# Substitutions in an antibody Fv against a mercury-binding protein

The surface covered by this antibody Fv lay on the periplasmic mercury ion-binding protein of Pseudomonadota. It comprised a helical face with several aliphatic side chains and a lysine, the end of another helix, and neighbouring loops bearing cysteine, serine, threonine and tyrosine.

Target sequence: MRKQLVLAMFLTLLSMSTWAASQTVTLSVPDMTCSACPITVKLALSKVEGVSQVSVSYPDREAVVTFDDALTSIEALTEATSDAGYPSTPTASEATPEGQ

Starting Fv: VH: EVQLVQSGAEVKKPGASVKVSCKASGYAFDVFPYHWVRQAPGQGLEWIGGIIPLLGSTVYRRKFQGRVTMTADTSTSTVYMELSSLRSEDTAVYYCARNLGPAGLAVWGQGTLVTVSS VL: DVQVTQSPSSLSASVGDRVTITCRSSQSLEDEYGIIFLSWYLHKPGKAPQLLIYEASKRASGVPDRFSGSGSGTDFTLTISSLQPEDFATYYCMQEKELPRTFGQGTKVEIK

Computed backbone of the complex, before any changes:
Amino acid sequence: MRKQLVLAMFLTLLSMSTWAASQTVTLSVPDMTCSACPITVKLALSKVEGVSQVSVSYPDREAVVTFDDALTSIEALTEATSDAGYPSTPTASEATPEGQ
Amino acid sequence: EVQLVQSGAEVKKPGASVKVSCKASGYAFDVFPYHWVRQAPGQGLEWIGGIIPLLGSTVYRRKFQGRVTMTADTSTSTVYMELSSLRSEDTAVYYCARNLGPAGLAVWGQGTLVTVSS
Amino acid sequence: DVQVTQSPSSLSASVGDRVTITCRSSQSLEDEYGIIFLSWYLHKPGKAPQLLIYEASKRASGVPDRFSGSGSGTDFTLTISSLQPEDFATYYCMQEKELPRTFGQGTKVEIK
């Protein structure tokens, strides 16, 4: 009885301690106006430490980025696109729970 | 600031191969497409092909398919073009070039003269 | 492949002249979102080509405002409003809509 209760409390603490917060931001990228532009934007964002997913839309001139806010920031993402020649601005953000 | 610095002039015999290098300066070398363009004496500019270093993906103009190989080394920020089975018609200045944002080929190497003579 | 054809092949002009060069594409260079995939380059012997105009009408950074581009669909024009001594060169259009990229044959602008 006590061993099972202690194990359940320990597993609960491990679950809480292993949760990572992630954030999703939509970046407006108005200069994404060439056939290779979406590829470069996607790769520039994907290389930022802490980025786990990048989805790029040429029609909307937008990039949707999922990242770990303990490792990077929206400012680092917009700097990465700006350094690649594609200045961007955030238009929306939200936290994305792991394992949803 | 992005700069592209190419390897020096080459003299080759017909049937040989040449490998031209293009070293990029600046951040995020490997996320951009790099293009190779040549100009033979008395001729216009001719696009040869391109590479995206991070992906290793290449596209070649059909007339060069089978004779050209483009590669990249991310550790040295360098792209390469190798042209095999050289002919006198391959005598040209070879340029590497890349986009700067949406602008077309905004950044160019200084060019590499390849002379093919018997 | 998309062909692009320039006119004229060469011209002679004096400093101060207005120069017009045309580029015609075998297919529309405009996509469904209105982006135009044509660029203009200046090339002098012994130097790398220099980007002048992209997206048919946008001047590249550092390019003097005497250079302008216009056109849509298949017909494009580069204009030099007042030719300067440094403008004697060969000019190329290039289509960027499809692979392979293709250049026009060039227009040589020579001193009269």

Nothing here was measured: the structures were predicted, and every statement about binding was inferred from them. Residues are numbered sequentially along each chain, without an antibody numbering scheme, and binder residues are marked VH or VL.

## Design 1: VH P102N

With VH P102N, predicted affinity fell below that of the starting Fv. The proline, in CDR-H3, had rested against target Asp31, which the asparagine hardly reached. Proline also restricts the backbone, so its loss may have loosened the loop.

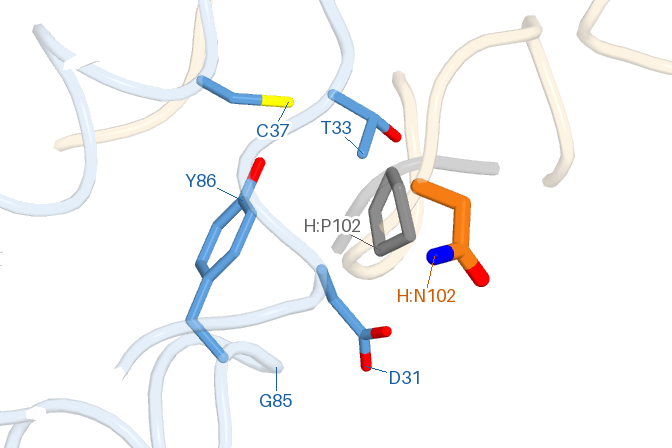
VH P102N is shown with the old side chain in gray, the new one in orange and target residues, including Asp31 and Tyr86, in blue. Each close-up shows one of several predicted models, with close polar atoms joined by dashes; only those that persist from model to model count as bonds in the text.

## Design 2: VH L55F and VH G101W

Combining VH L55F with VH G101W greatly reduced predicted binding relative to the start. The CDR-H2 leucine had lain against target Leu43, and the CDR-H3 glycine had made a backbone hydrogen bond to target Tyr86. The new complex could not be modelled reliably. Crowding by either larger side chain was plausible, but neither could be singled out.

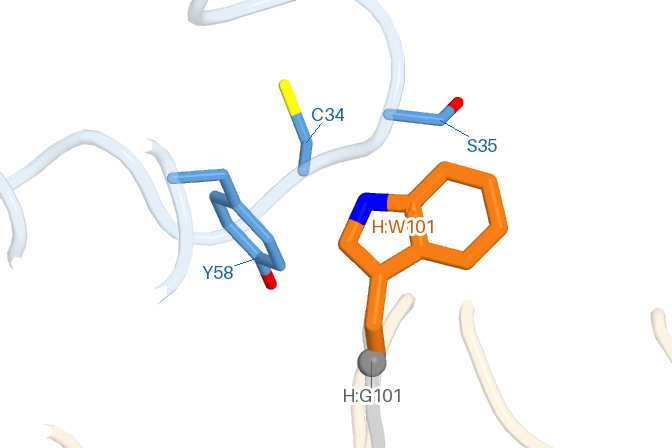
VH G101W is shown near target Cys34, Ser35 and Tyr58, with the old binder laid onto the new pose.

## Design 3: VH I52R and VL E96Y

Predicted binding was essentially unchanged by VH I52R with VL E96Y. In CDR-H2, arginine kept the isoleucine's contact with target Ile39, reached Leu43 and hydrogen-bonded to Thr40. In CDR-L3, tyrosine gave up the glutamate's marginal contact with target Ser35. Hydrogen bonds from VH Val31 to target Thr40 and from VL Arg101 to target Ser35 disappeared, so gains and losses may have cancelled. The start remained the best design so far.

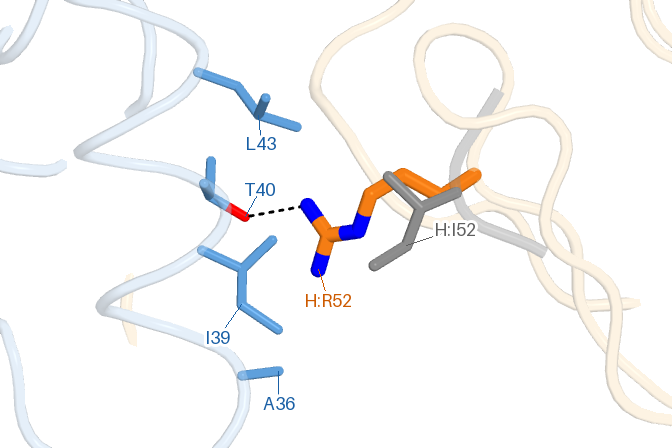
VH I52R is shown beside target Ala36, Ile39, Thr40 and Leu43.

## Design 4: VH P33L and VL I35N

VH P33L together with VL I35N raised predicted affinity. In CDR-L1, the isoleucine's packing against target Thr33 gave way to hydrogen bonds from asparagine to target Tyr58 and Arg61. In CDR-H1, the proline had grazed target Ala36 and Thr40, and leucine found no lasting partner. An amide plausibly suited the polar patch facing CDR-L1, although neither substitution was tested alone. Both were carried forward.

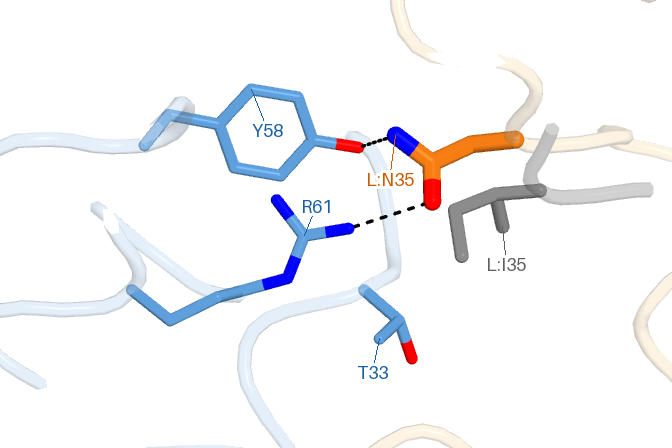
VL I35N is shown with target Thr33, Tyr58 and Arg61.

## Design 5: VH P102N

On this new background, VH P102N made predicted affinity much lower. Asparagine lay against target Asp31 as proline had, but VH Val31, in another loop, lost contact with target Lys47. That distant change suggested that the proline influenced how the whole Fv was seated.

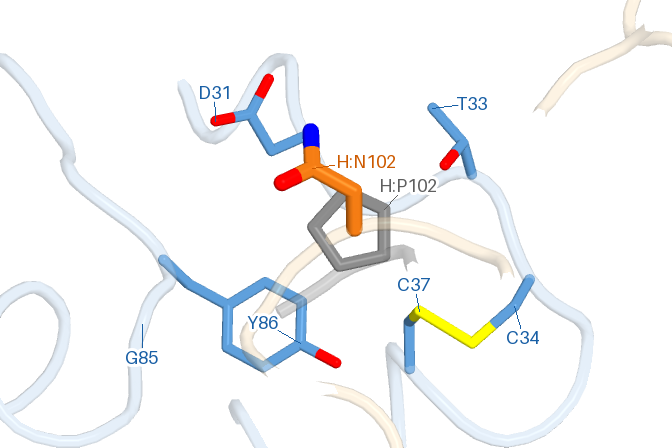
VH P102N is shown among target residues including Asp31, Cys34 and Tyr86.

## Design 6: VL Y33D

Predicted binding was reduced when VL Y33D was made in the best design so far. The CDR-L1 tyrosine had covered target Tyr58 and Pro59, while aspartate touched only Pro59. Aromatic rings pack well against other rings, and a short, charged side chain probably could not supply that surface.

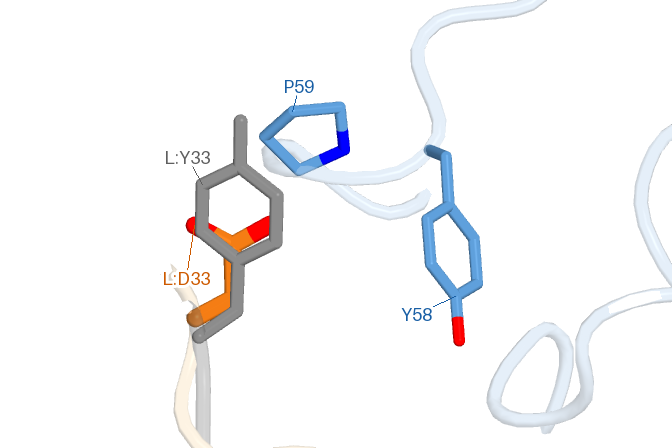
VL Y33D is shown next to target Tyr58 and Pro59.

## Design 7: VL L99D

VL L99D left predicted affinity about where it was. Neither leucine nor aspartate at this CDR-L3 position had a persistent contact with the target, which probably explained why so large a chemical change was tolerated. It was not kept.

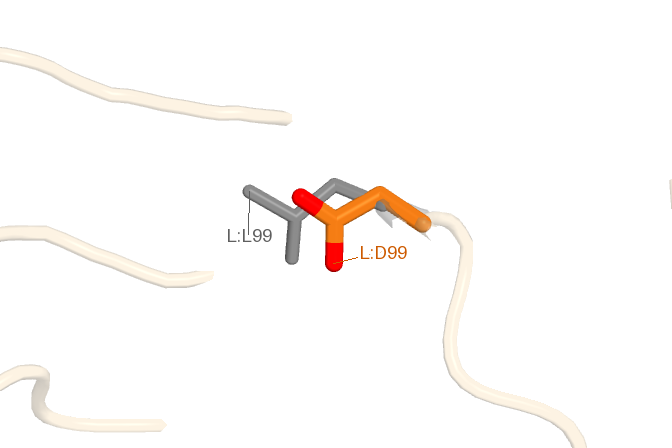
VL L99D is shown with no target residue close enough to be drawn.

## Design 8: VH L55I and VL E55A

Pairing VH L55I with VL E55A improved predicted binding. The VH isoleucine met target Leu43 just as leucine had. In CDR-L2, alanine removed the glutamate's hydrogen bond to target Thr33 and added no contact. The contacts alone did not explain the gain, but partly stripping water from a carboxylate can cost more than one hydrogen bond repays. This became the best design so far.

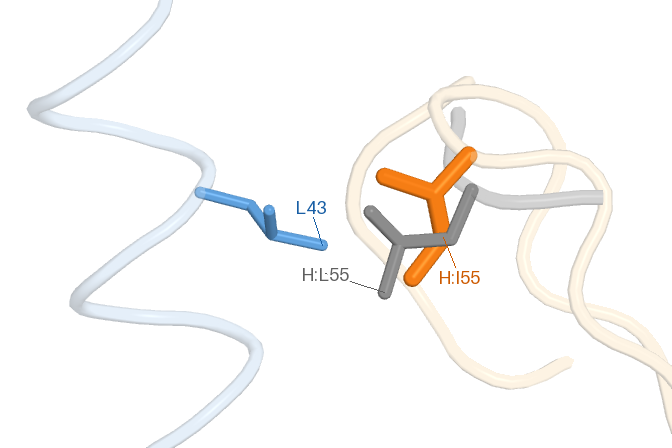
VH L55I is shown against target Leu43.

## Design 9: VH P102N

Applied to design 8, VH P102N lowered predicted affinity. Here the asparagine kept the proline's contact with target Asp31 and added hydrogen bonds to that residue's backbone and to target Thr33. Since asparagine had fared poorly on three backgrounds with differing contacts, the proline's shape and rigidity seemed to matter more than added polar bonds.

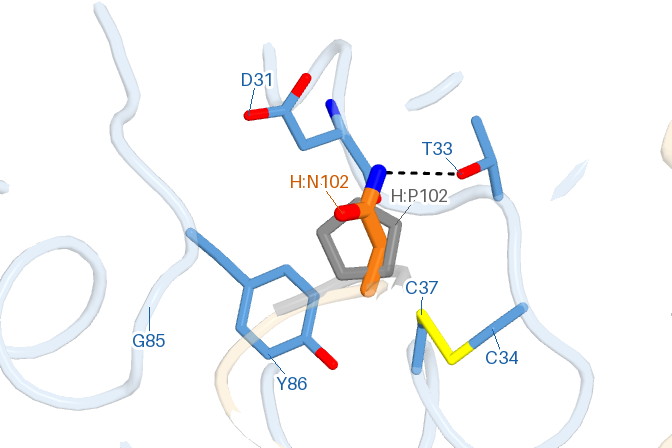
VH P102N is shown with target residues including Asp31, Thr33 and Cys37.

## Design 10: VL A55E

Predicted affinity fell when VL A55E put the glutamate back. Its hydrogen bond to target Thr33 returned where alanine had made no contact. This single reversal showed that alanine was preferred in its own right, consistent with a cost for holding the charge at the interface. The alanine stayed.

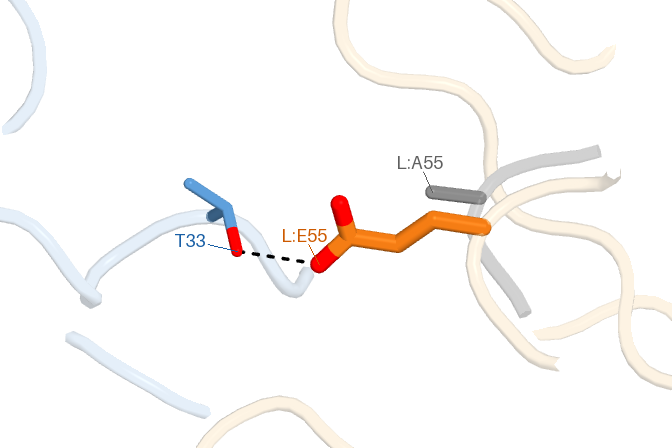
VL A55E is shown beside target Thr33.

## Design 11: VH Y27F and VH G101P

With VH Y27F and VH G101P, predicted affinity fell steeply. In CDR-H1, phenylalanine preserved the tyrosine's contact with target Asp83. Proline pressed against target Gly85 and Tyr86, but the glycine's backbone hydrogen bond to Tyr86 was gone. Although VH Ala28 gained target Ala84, VH Ile52, VH Pro102 and VL Tyr33 parted from target Ile39, Asp31 and Tyr58, respectively. Proline, which is constrained and lacks a backbone NH, was the likelier cause, though it was not isolated.

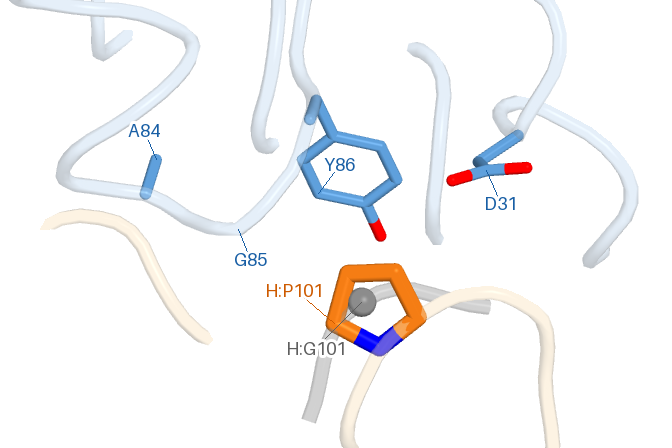
VH G101P is shown with target Asp31, Ala84, Gly85 and Tyr86.

## Design 12: VL F37Y and VL A55E

Predicted binding was greatly reduced by VL F37Y with VL A55E. The CDR-L1 tyrosine retained the phenylalanine's packing against target Cys34 and Ser35 and added a hydrogen bond to Tyr58. Glutamate again bonded to target Thr33, while VH Ile52 lost target Ile39. Because VL A55E alone had cost less, the added hydroxyl probably contributed, perhaps by displacing the Fv.

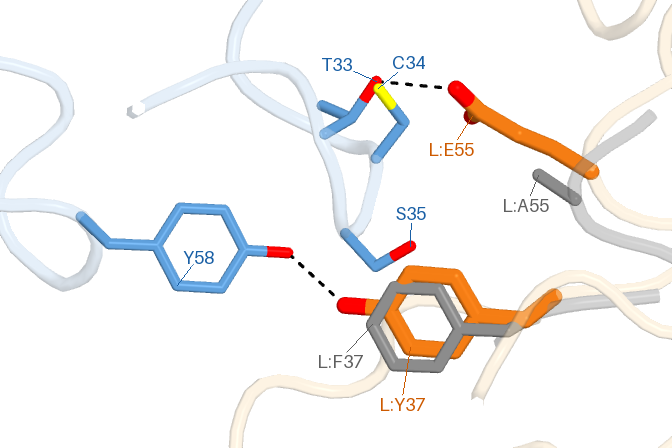
VL F37Y and VL A55E are shown with target Thr33, Cys34, Ser35 and Tyr58.

## Design 13: VL F37H

VL F37H gave higher predicted affinity than design 8 and was carried forward. Histidine lay against target Cys34 and Ser35, as phenylalanine had, so no new contact accounted for the gain. A smaller polar ring may have fitted this loop better than either phenylalanine or the longer tyrosine.

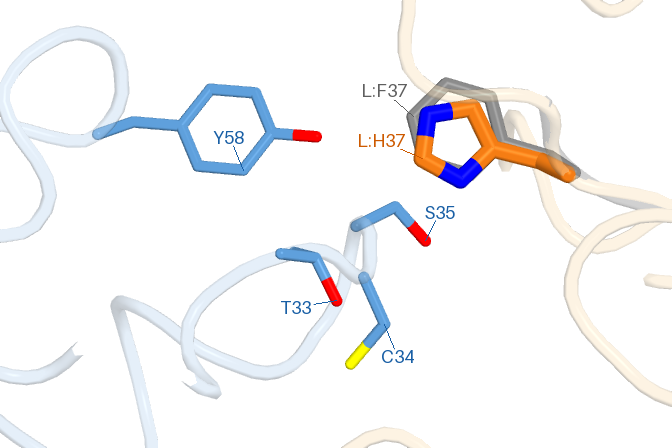
VL F37H is shown facing target Thr33, Cys34, Ser35 and Tyr58.

## Design 14: VH N99L and VL K97S

Against the best design so far, VH N99L with VL K97S reduced predicted binding. The CDR-H3 asparagine had only brushed target Cys34, and leucine brushed Cys34 and Ala36. In CDR-L3, serine lost the lysine's faint contact with target Ser35. Such marginal contacts explained little, and either original residue might have supported its own loop.

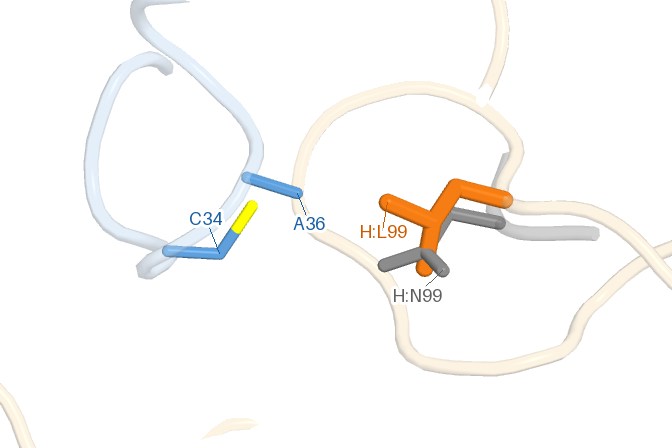
VH N99L is shown near target Cys34 and Ala36.

## Design 15: VH D30N and VL Y33R

Predicted affinity was far lower with VH D30N and VL Y33R. In CDR-H1, a salt bridge to target Lys47 became a hydrogen bond from a neutral amide. The arginine contacted target Pro59 and bonded to its backbone, but lost Tyr58 and brought positive charge close to target Arg61. VH Val31 gained packing against target Thr40, while VH Ile55 lost target Leu43 and VL His37 lost target Ser35. Weaker attraction and new repulsion could both have contributed.

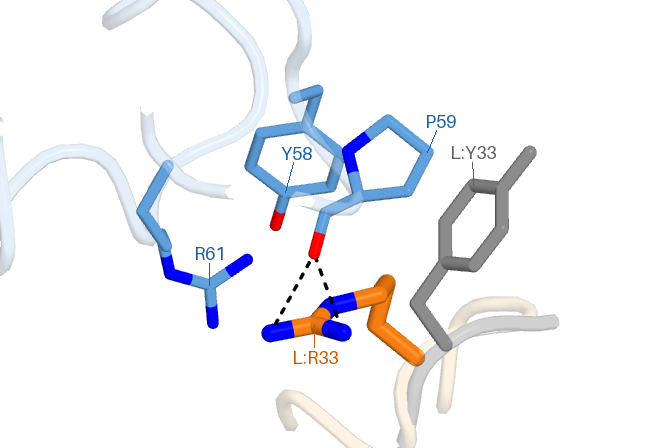
VL Y33R is shown with target Tyr58, Pro59 and Arg61.

## Design 16: VL D31V and VL N35Y

Two CDR-L1 substitutions, VL D31V and VL N35Y, together lowered predicted affinity. Both original residues had hydrogen-bonded to target Tyr58. Valine scarcely reached it, and the new tyrosine kept target Thr33 but bonded to Arg61 instead. VL Tyr33 also lost target Tyr58. New contacts from VH Ala28 to target Ala84 and from VH Val31 to target Thr40 apparently did not compensate.

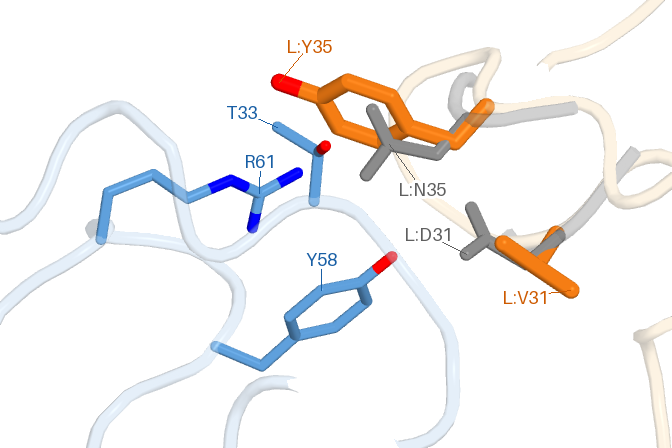
VL N35Y and VL D31V are shown with target Thr33, Tyr58 and Arg61.

## The resulting Fv

Design 13 was the best overall, with predicted affinity far higher than the start. It carried VH P33L and L55I, and VL I35N, F37H and E55A.

Its sequence: VH: EVQLVQSGAEVKKPGASVKVSCKASGYAFDVFLYHWVRQAPGQGLEWIGGIIPLIGSTVYRRKFQGRVTMTADTSTSTVYMELSSLRSEDTAVYYCARNLGPAGLAVWGQGTLVTVSS VL: DVQVTQSPSSLSASVGDRVTITCRSSQSLEDEYGNIHLSWYLHKPGKAPQLLIYAASKRASGVPDRFSGSGSGTDFTLTISSLQPEDFATYYCMQEKELPRTFGQGTKVEIK

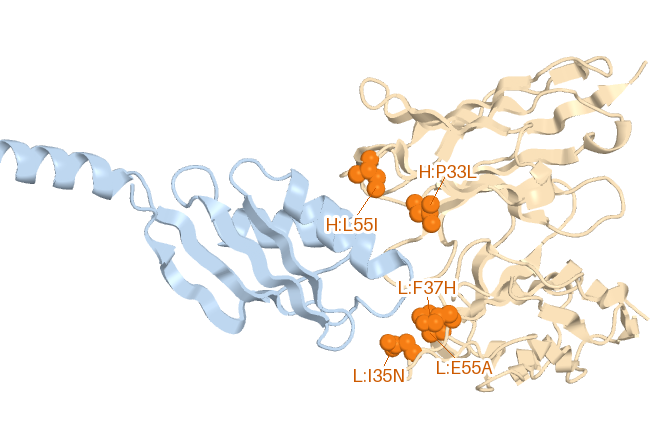
The whole complex is shown with the target in pale blue, the binder in pale orange and side chains that differ from the start as orange spheres.

## What the predictions favored

On the target's helical face, the favored design set hydrophobic VH Val31, Phe32, Ile52, Leu54 and Ile55 against the patch around Ile39, Thr40 and Leu43, with acidic VH Asp30 opposite target Lys47. Beside target Tyr86 and Asp31, the predictions favored keeping VH Gly101 with its backbone hydrogen bond, followed by rigid VH Pro102.

Around target Tyr58 and Pro59, they favored aromatic VL Tyr33 flanked by short hydrogen-bonding side chains, VL Asp31 and Asn35. The target loop from Thr33 to Ser35 was best matched by a compact ring at VL His37 and a small, uncharged VL Ala55, with VL Arg101 and a backbone hydrogen bond involving VL Glu96 holding target Ser35.

The clearest things to avoid were asparagine at VH 102, aspartate at VL 33 and glutamate at VL 55. Replacing VH Gly101, placing arginine near target Arg61 and using tyrosine at VL 37 were also disfavored, though only tested in pairs. An extra hydrogen bond was not by itself a reliable route to higher predicted affinity.